A nanobody against a putative Se/S carrier domain

The target is a putative Se/S carrier protein-like domain-containing protein from Clostridiaceae, and the sequence used may be one domain of it.

Target sequence: MEKEFHVITFESTHYAIMIEKKLKGKYNVQTIPTPREITASCGLSIMFQNQELDEIIQELINLEVDKNMFDIYKIVKTDKGKKAEQINWR

Starting nanobody, numbered sequentially rather than by an antibody scheme: DVQLVESGGGSVQAGGSLRLSCAASGRISFIAAVAWFRQAPGKEREFVVAIDELFDTISYADSVKGRFTISVDNAKDTVYLQMNSLKPEDTAVYYCAASQYYDMDYDNFKYWGLGTQVTVSS

A model of the two together, with the target as the first chain:
Amino acid sequence: MEKEFHVITFESTHYAIMIEKKLKGKYNVQTIPTPREITASCGLSIMFQNQELDEIIQELINLEVDKNMFDIYKIVKTDKGKKAEQINWR
Amino acid sequence: DVQLVESGGGSVQAGGSLRLSCAASGRISFIAAVAWFRQAPGKEREFVVAIDELFDTISYADSVKGRFTISVDNAKDTVYLQMNSLKPEDTAVYYCAASQYYDMDYDNFKYWGLGTQVTVSS
């Protein structure tokens, strides 16, 4: 079993809370501590499943805020450890 | 969806060791946590140990700390519980459980095995 998921990282807690409110109830999301493989200003991230990636990207694209305040990473867990890959979503 | 199957239970004398296995099969959704619970006759099910698959954080119940060790074989989708220095009070049915949520709230463990009996005699 290969384990993959996505996280949204933020430059501030304000954006993390805002995005959590926008996505919660519409998508299966969870707020988690930012994975240590990722450097971000905010220690909170939003985790979601791969199936929801395209829809969540569209939500972020439609926001009227500086898109540089968010990043999306794919996390892959293998026998050798975890790897974080930044998604080009803009 | 996910099916969990425990194995490795049995009878041992106090001070002995057993290794339990929990194999996952079926169409696997994202699993964020795996835990072992146990239930002795006439008692409520109690937490034994959990591992967080996101951060590899392990939490043991105080009663088993230092004696039990959880480990994961991701290639086989199997979690192990090594139980050393067993005591009669460890006698119980041991259940493997899995959750799709990061937090370890008991109510979030939606996938359960049928259990494996562990009996520790004096």

The target's site includes strand residues such as K3, F5, Q30, I32, M47, K77 and K82, along with the N-terminus, nearby loops and the helical N50 and Q51. All structures and binding changes here are a computer's predictions, and none is measured. Each mutant is built on, and compared with, the best design so far, called the working design.

In the starting model, the binder's F30 in CDR1 and L54 in CDR2 rest on target F5 and M47. Binder E53 and D56 form salt bridges with target K77, while CDR3 lies along target Q30, I32 and P33.

The D56->E + Y101->A + Y102->W mutant is predicted to bind less tightly than the working design. It lengthens the acid paired with target K77, removes a CDR3 ring from target Q30 and enlarges the ring against target I32 and P33. No reliable pose emerges, and the blame cannot be divided.

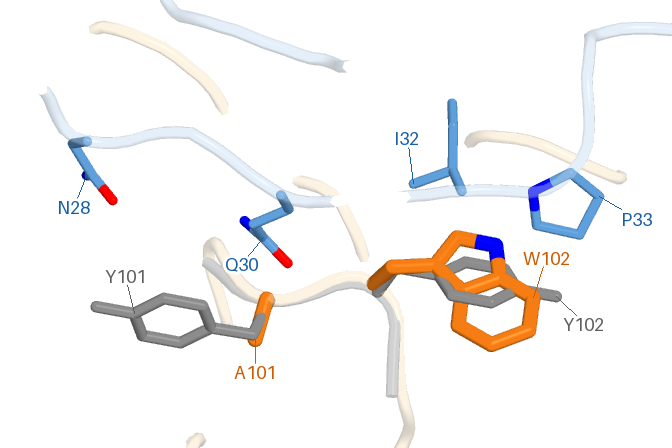
Y102->W and Y101->A near target N28, Q30, I32 and P33, with old side chains gray, new ones orange and target residues blue. In every panel, a dashed line is a polar contact in that particular model; the text counts only contacts that most of the models share.

For D107->T, the forecast is tighter binding, and this becomes the working design. Neither side chain at this CDR3 position touches the target steadily, so the effect is presumably indirect. Binder I28 and I31 now meet target E2 and M1, and binder F30 trades packing on target Q49 for a backbone hydrogen bond. In CDR2, E53 loses its backbone bond to target K77, and F55 leaves target P35.

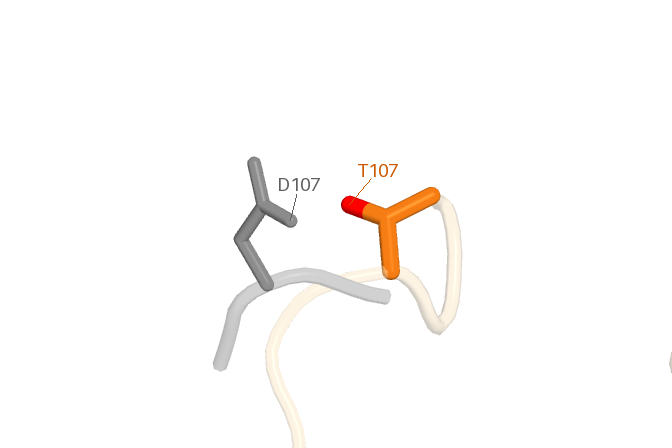
D107->T in superimposed models, with no target residue near enough to draw.

Basically, F30->W + V34->P pushes predicted binding sharply down. Binder F30 sits against target E2, K3, F5 and M47, where tryptophan may be too bulky. Binder V34 has no lasting contact, but proline could distort the backbone there. The model cannot place this mutant with confidence.

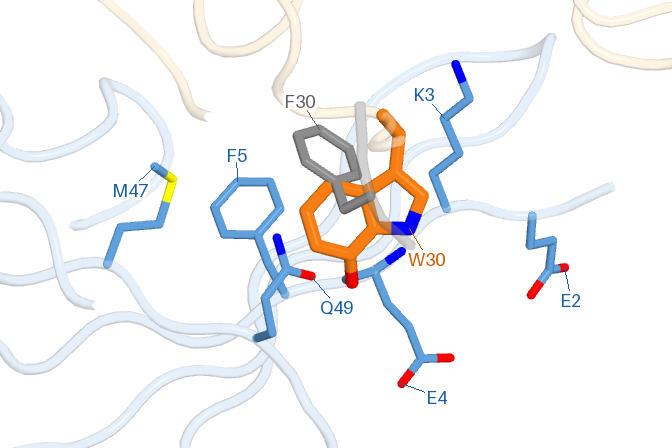
F30->W among target E2, K3, E4, F5, M47 and Q49.

With the working design as the baseline, S29->Y + F30->Y greatly lowers predicted affinity. Binder S29 forms a backbone-to-backbone hydrogen bond with target E2, which a large ring might disturb. The tyrosine at 30 adds a hydroxyl beside greasy target F5 and M47. Either could explain the uncertain pose.

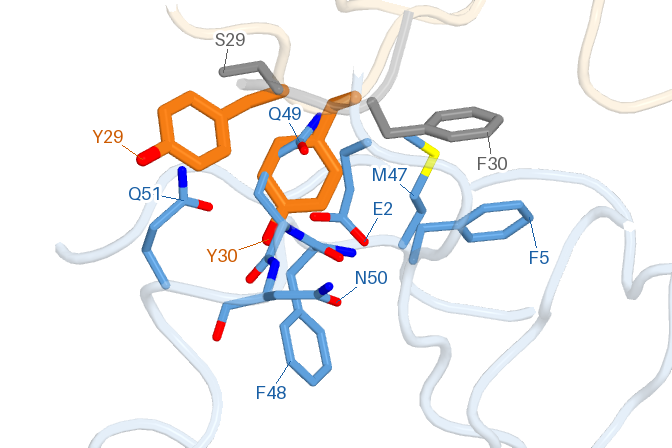
F30->Y and S29->Y in superimposed models, near target E2, F5, M47 and Q49.

The F30->V + Y101->F + Y102->D mutant is expected to bind far more weakly, and it has no dependable pose. Valine shrinks the CDR1 contact, and phenylalanine removes a hydroxyl near target N28 and Q30. Aspartate puts a charge where binder Y102 covered target I32, a chemically poor match, though its share of the loss is unknown.

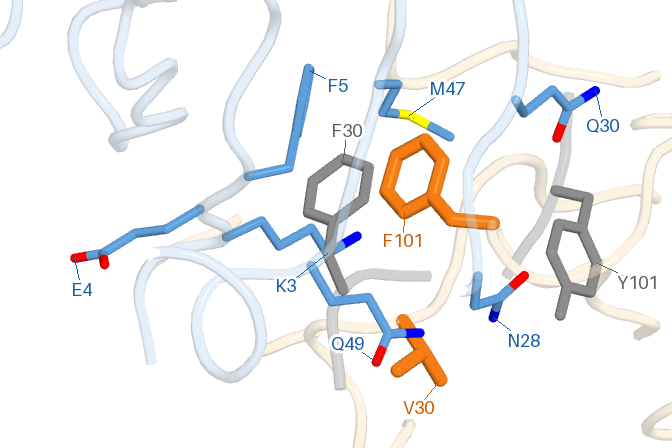
F30->V and Y101->F near target F5, N28, Q30 and M47.

For F30->S alone, the forecast is much looser binding. Serine cannot reproduce the ring's packing against target F5 and M47, and the model finds no convincing arrangement. This single mutation suggests that the working design, as it stands, leans heavily on binder F30.

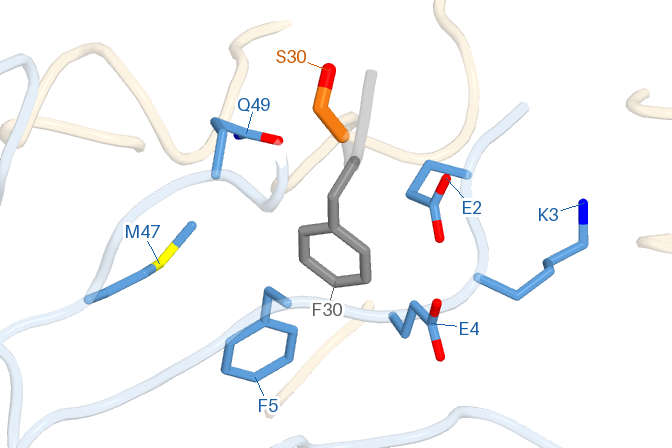
F30->S in superimposed models, beside target E2, K3, F5, M47 and Q49.

In short, F30->Y + L54->D drives predicted binding far downward. Binder L54 shares target F5 and M47 with F30 and makes a backbone hydrogen bond to target K82. Burying an aspartate there would be costly, but the tyrosine is also a suspect, and no trustworthy pose separates them.

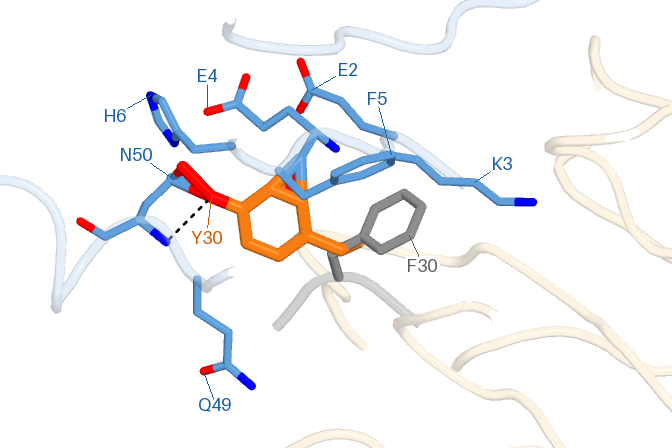
F30->Y near target E2, K3, F5, Q49 and N50.

Against the working design, F30->R + L54->E cuts predicted affinity heavily and leaves the pose unresolved. Both hydrophobic binder residues on target F5 and M47 become charged. That surface probably offers too little to repay the water they would have to shed.

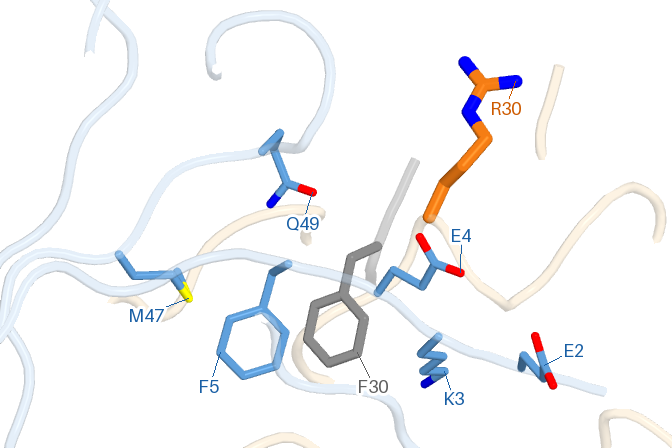
F30->R beside target E2, K3, F5, M47 and Q49.

The I28->T + S29->D + F30->M mutant is predicted to bind much less tightly. Threonine trims the side chain lying on target M1 and E2, aspartate brings a like charge near target E2, and flexible methionine replaces the ring. With no firm pose, these remain only possible causes.

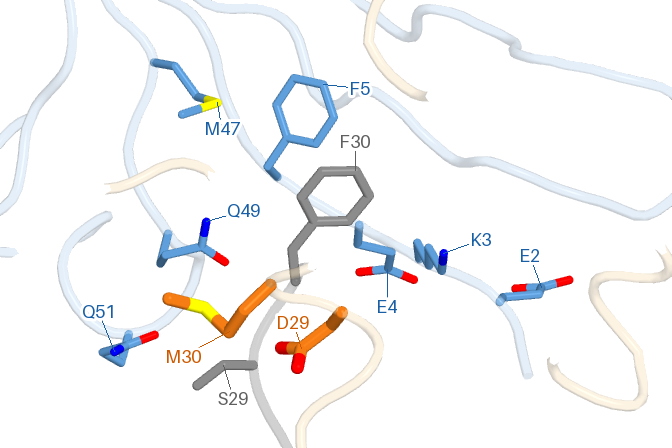
F30->M and S29->D near target E2, E4, F5, M47 and Q49.

For Y101->R, the forecast is looser binding. The binder's tyrosine lies against target N28 and Q30. Arginine can hydrogen-bond to such amides, but introduced alone it yields no settled pose.

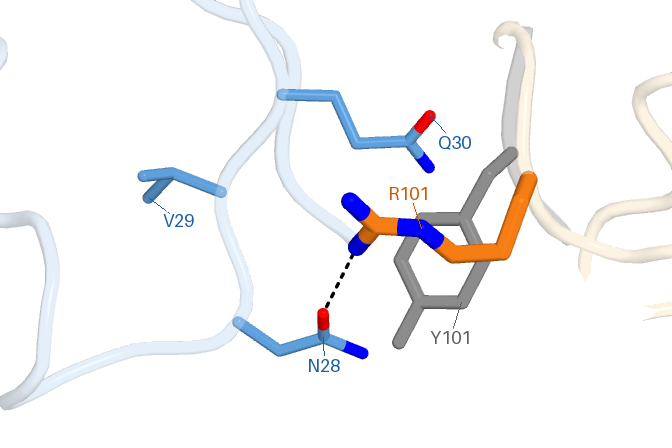
Y101->R beside target N28, V29 and Q30.

Basically, I28->T + F30->T + Y101->R pushes predicted binding upward, and all three are carried forward. Binder R101 hydrogen-bonds to target N28 and packs on target Q30. Binder T30 only grazes target E4, F5 and Q49, but T28 gains a backbone hydrogen bond to target K3, and the backbone of S29 now pairs with target E4 instead of E2. Binder E53 recovers its backbone bond to target K77, while I31, L54 and F55 lose contact with target M1, M47 and R36, respectively.

Each of these positions was changed in an earlier losing mutant. A plausible reading is that CDR1 settles into a different arrangement, where backbone bonds make up for the missing ring. No single mutation can take the credit.

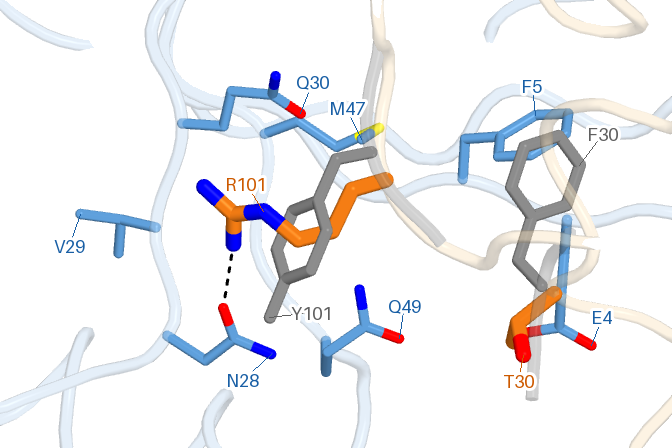
F30->T and Y101->R near target E4, F5, N28, Q30 and Q49.

Relative to the new working design, R27->Y + S29->L + T30->G lowers predicted affinity steeply, with no credible pose. Binder R27 only brushes target Q51, whereas S29 touches target M1 and pairs with the backbone of target E4. Added bulk at 29 or a floppy glycine at 30 might upset that pairing.

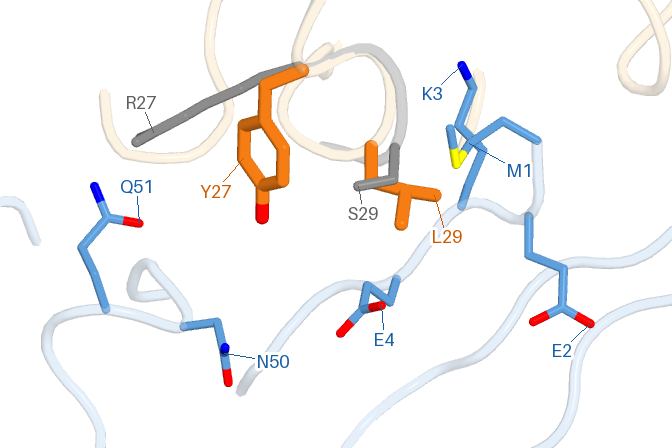
S29->L and R27->Y in superimposed models, near target M1, E2, E4, N50 and Q51.

The E53->D + Y102->E mutant is expected to bind far less well, and its placement is uncertain. Aspartate keeps the charge but shortens the reach toward target K77. Glutamate replaces the ring on target I32 and P33, making this another losing mutant with an acid at binder position 102.

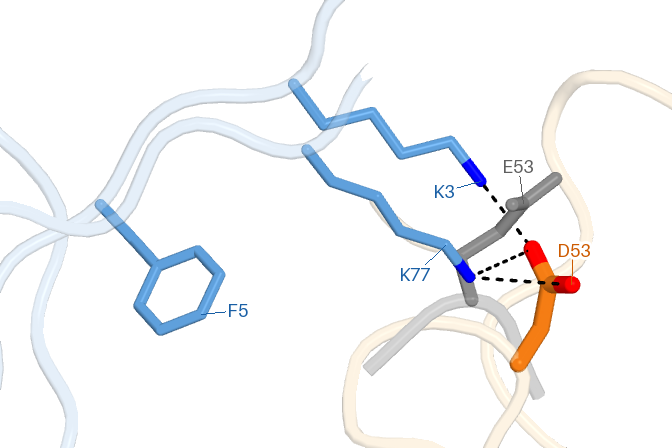
E53->D near target K3, F5 and K77.

For E53->F, the forecast is weaker binding. The ring packs along target K3 and K77, binder L54 regains target M47, and framework N74 hydrogen-bonds to target D79. The salt bridge and backbone bond to target K77 disappear, however, and the new contacts apparently do not make up for them.

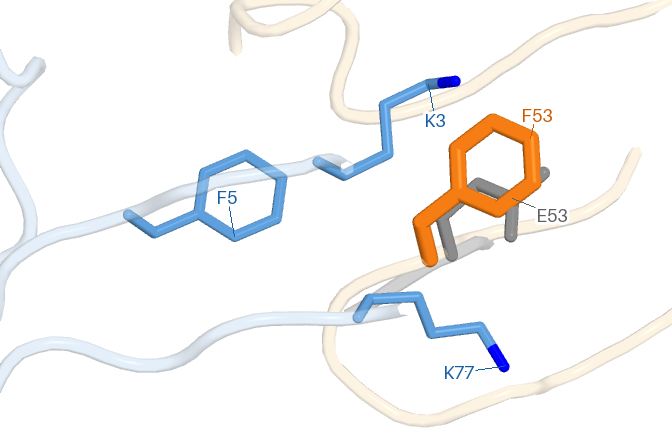
E53->F beside target K3, F5 and K77.

Put simply, T30->S + A32->V moves predicted binding up, and both join the working design. Binder A32 hardly reached target F5, whereas valine packs on both F5 and M47, plausibly restoring some of the cover that binder F30 once gave. Binder S30 touches only lightly, now extending to target N50. Binder E53 gains a backbone bond to target K82, though D56 comes near the like-charged target E37. Serine at 30, so costly earlier, is acceptable in this setting.

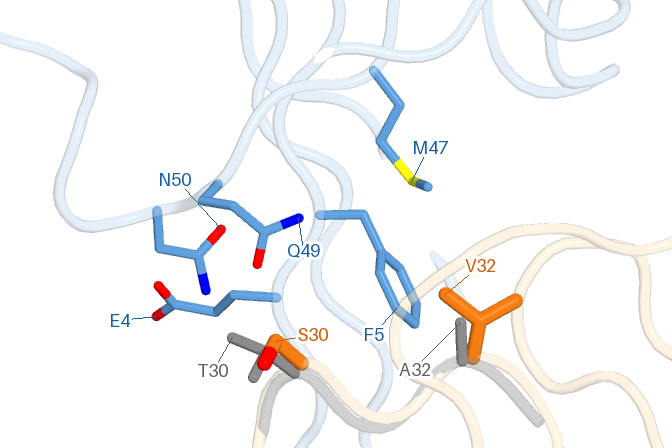
T30->S and A32->V near target E4, F5, M47, Q49 and N50.

Taking the working design as the baseline, E53->W greatly reduces predicted affinity. The binder's glutamate lies along target K3 and K77, forms a salt bridge with K77 and makes backbone bonds to K77 and K82. Tryptophan gives no reliable pose. All the replacements at 53 fit the idea that both charge and reach matter.

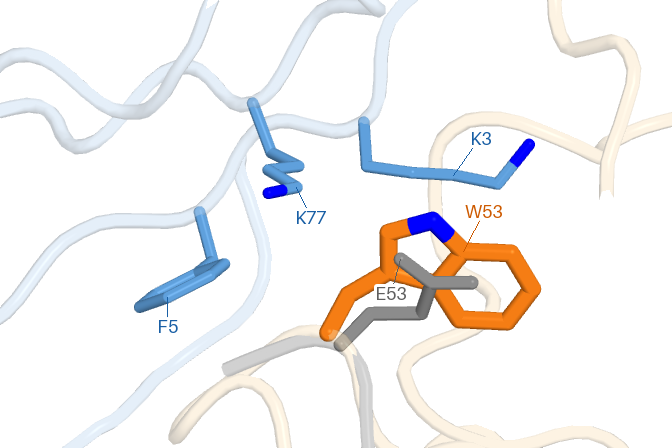
E53->W beside target K3, F5 and K77.

The Q100->L + M104->P + K110->Q mutant is predicted to bind more tightly, and it is kept. In CDR3, L100 skims target M47 and Q49 just as glutamine did, and positions 104 and 110 have no steady contact before or after. Framework N74 gains a hydrogen bond to target K3. Proline may stiffen the loop, but the contacts do not really explain the gain.

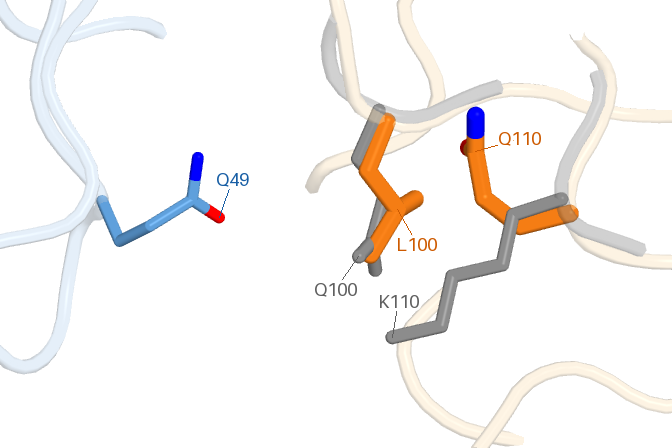
Q100->L and K110->Q, with target Q49 drawn.

This last mutant is the best design overall, with a confidently modelled interface and far better predicted binding than the start. It carries I28->T + F30->S + A32->V + Q100->L + Y101->R + M104->P + D107->T + K110->Q.

Final sequence: DVQLVESGGGSVQAGGSLRLSCAASGRTSSIVAVAWFRQAPGKEREFVVAIDELFDTISYADSVKGRFTISVDNAKDTVYLQMNSLKPEDTAVYYCAASLRYDPDYTNFQYWGLGTQVTVSS

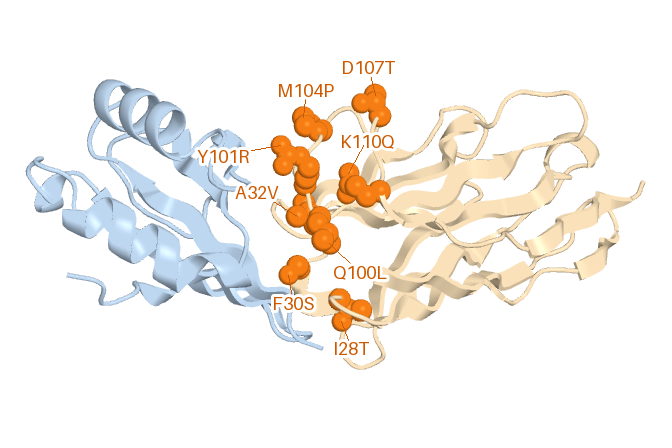
The final complex, with the target pale blue, the binder pale orange and side chains that differ from the start as orange spheres.

The predictions favor a binder that covers target F5 and M47 with hydrophobic side chains, supplied in the end by V32, with L54 also on F5. Small polar residues at binder positions 28 to 30 suit backbone bonding to target K3 and E4 and a hydrogen bond to target N50, while framework N74 and D77 hold target M1. Target K77 and K82 call for acids, with glutamate at binder 53 and aspartate at 56. Binder rings F55 and Y102 cover the target's I32, P33 and P35, and binder R101 suits target N28 and Q30 when accompanied by the CDR1 changes.

The predictions disfavor aromatics at binder position 53 and, on the weaker evidence of combined mutations, acids at 54 or 102 and bulky residues at 29. They also argue against removing the ring at binder position 30 without supporting changes, since a small residue there is favored only in the right company.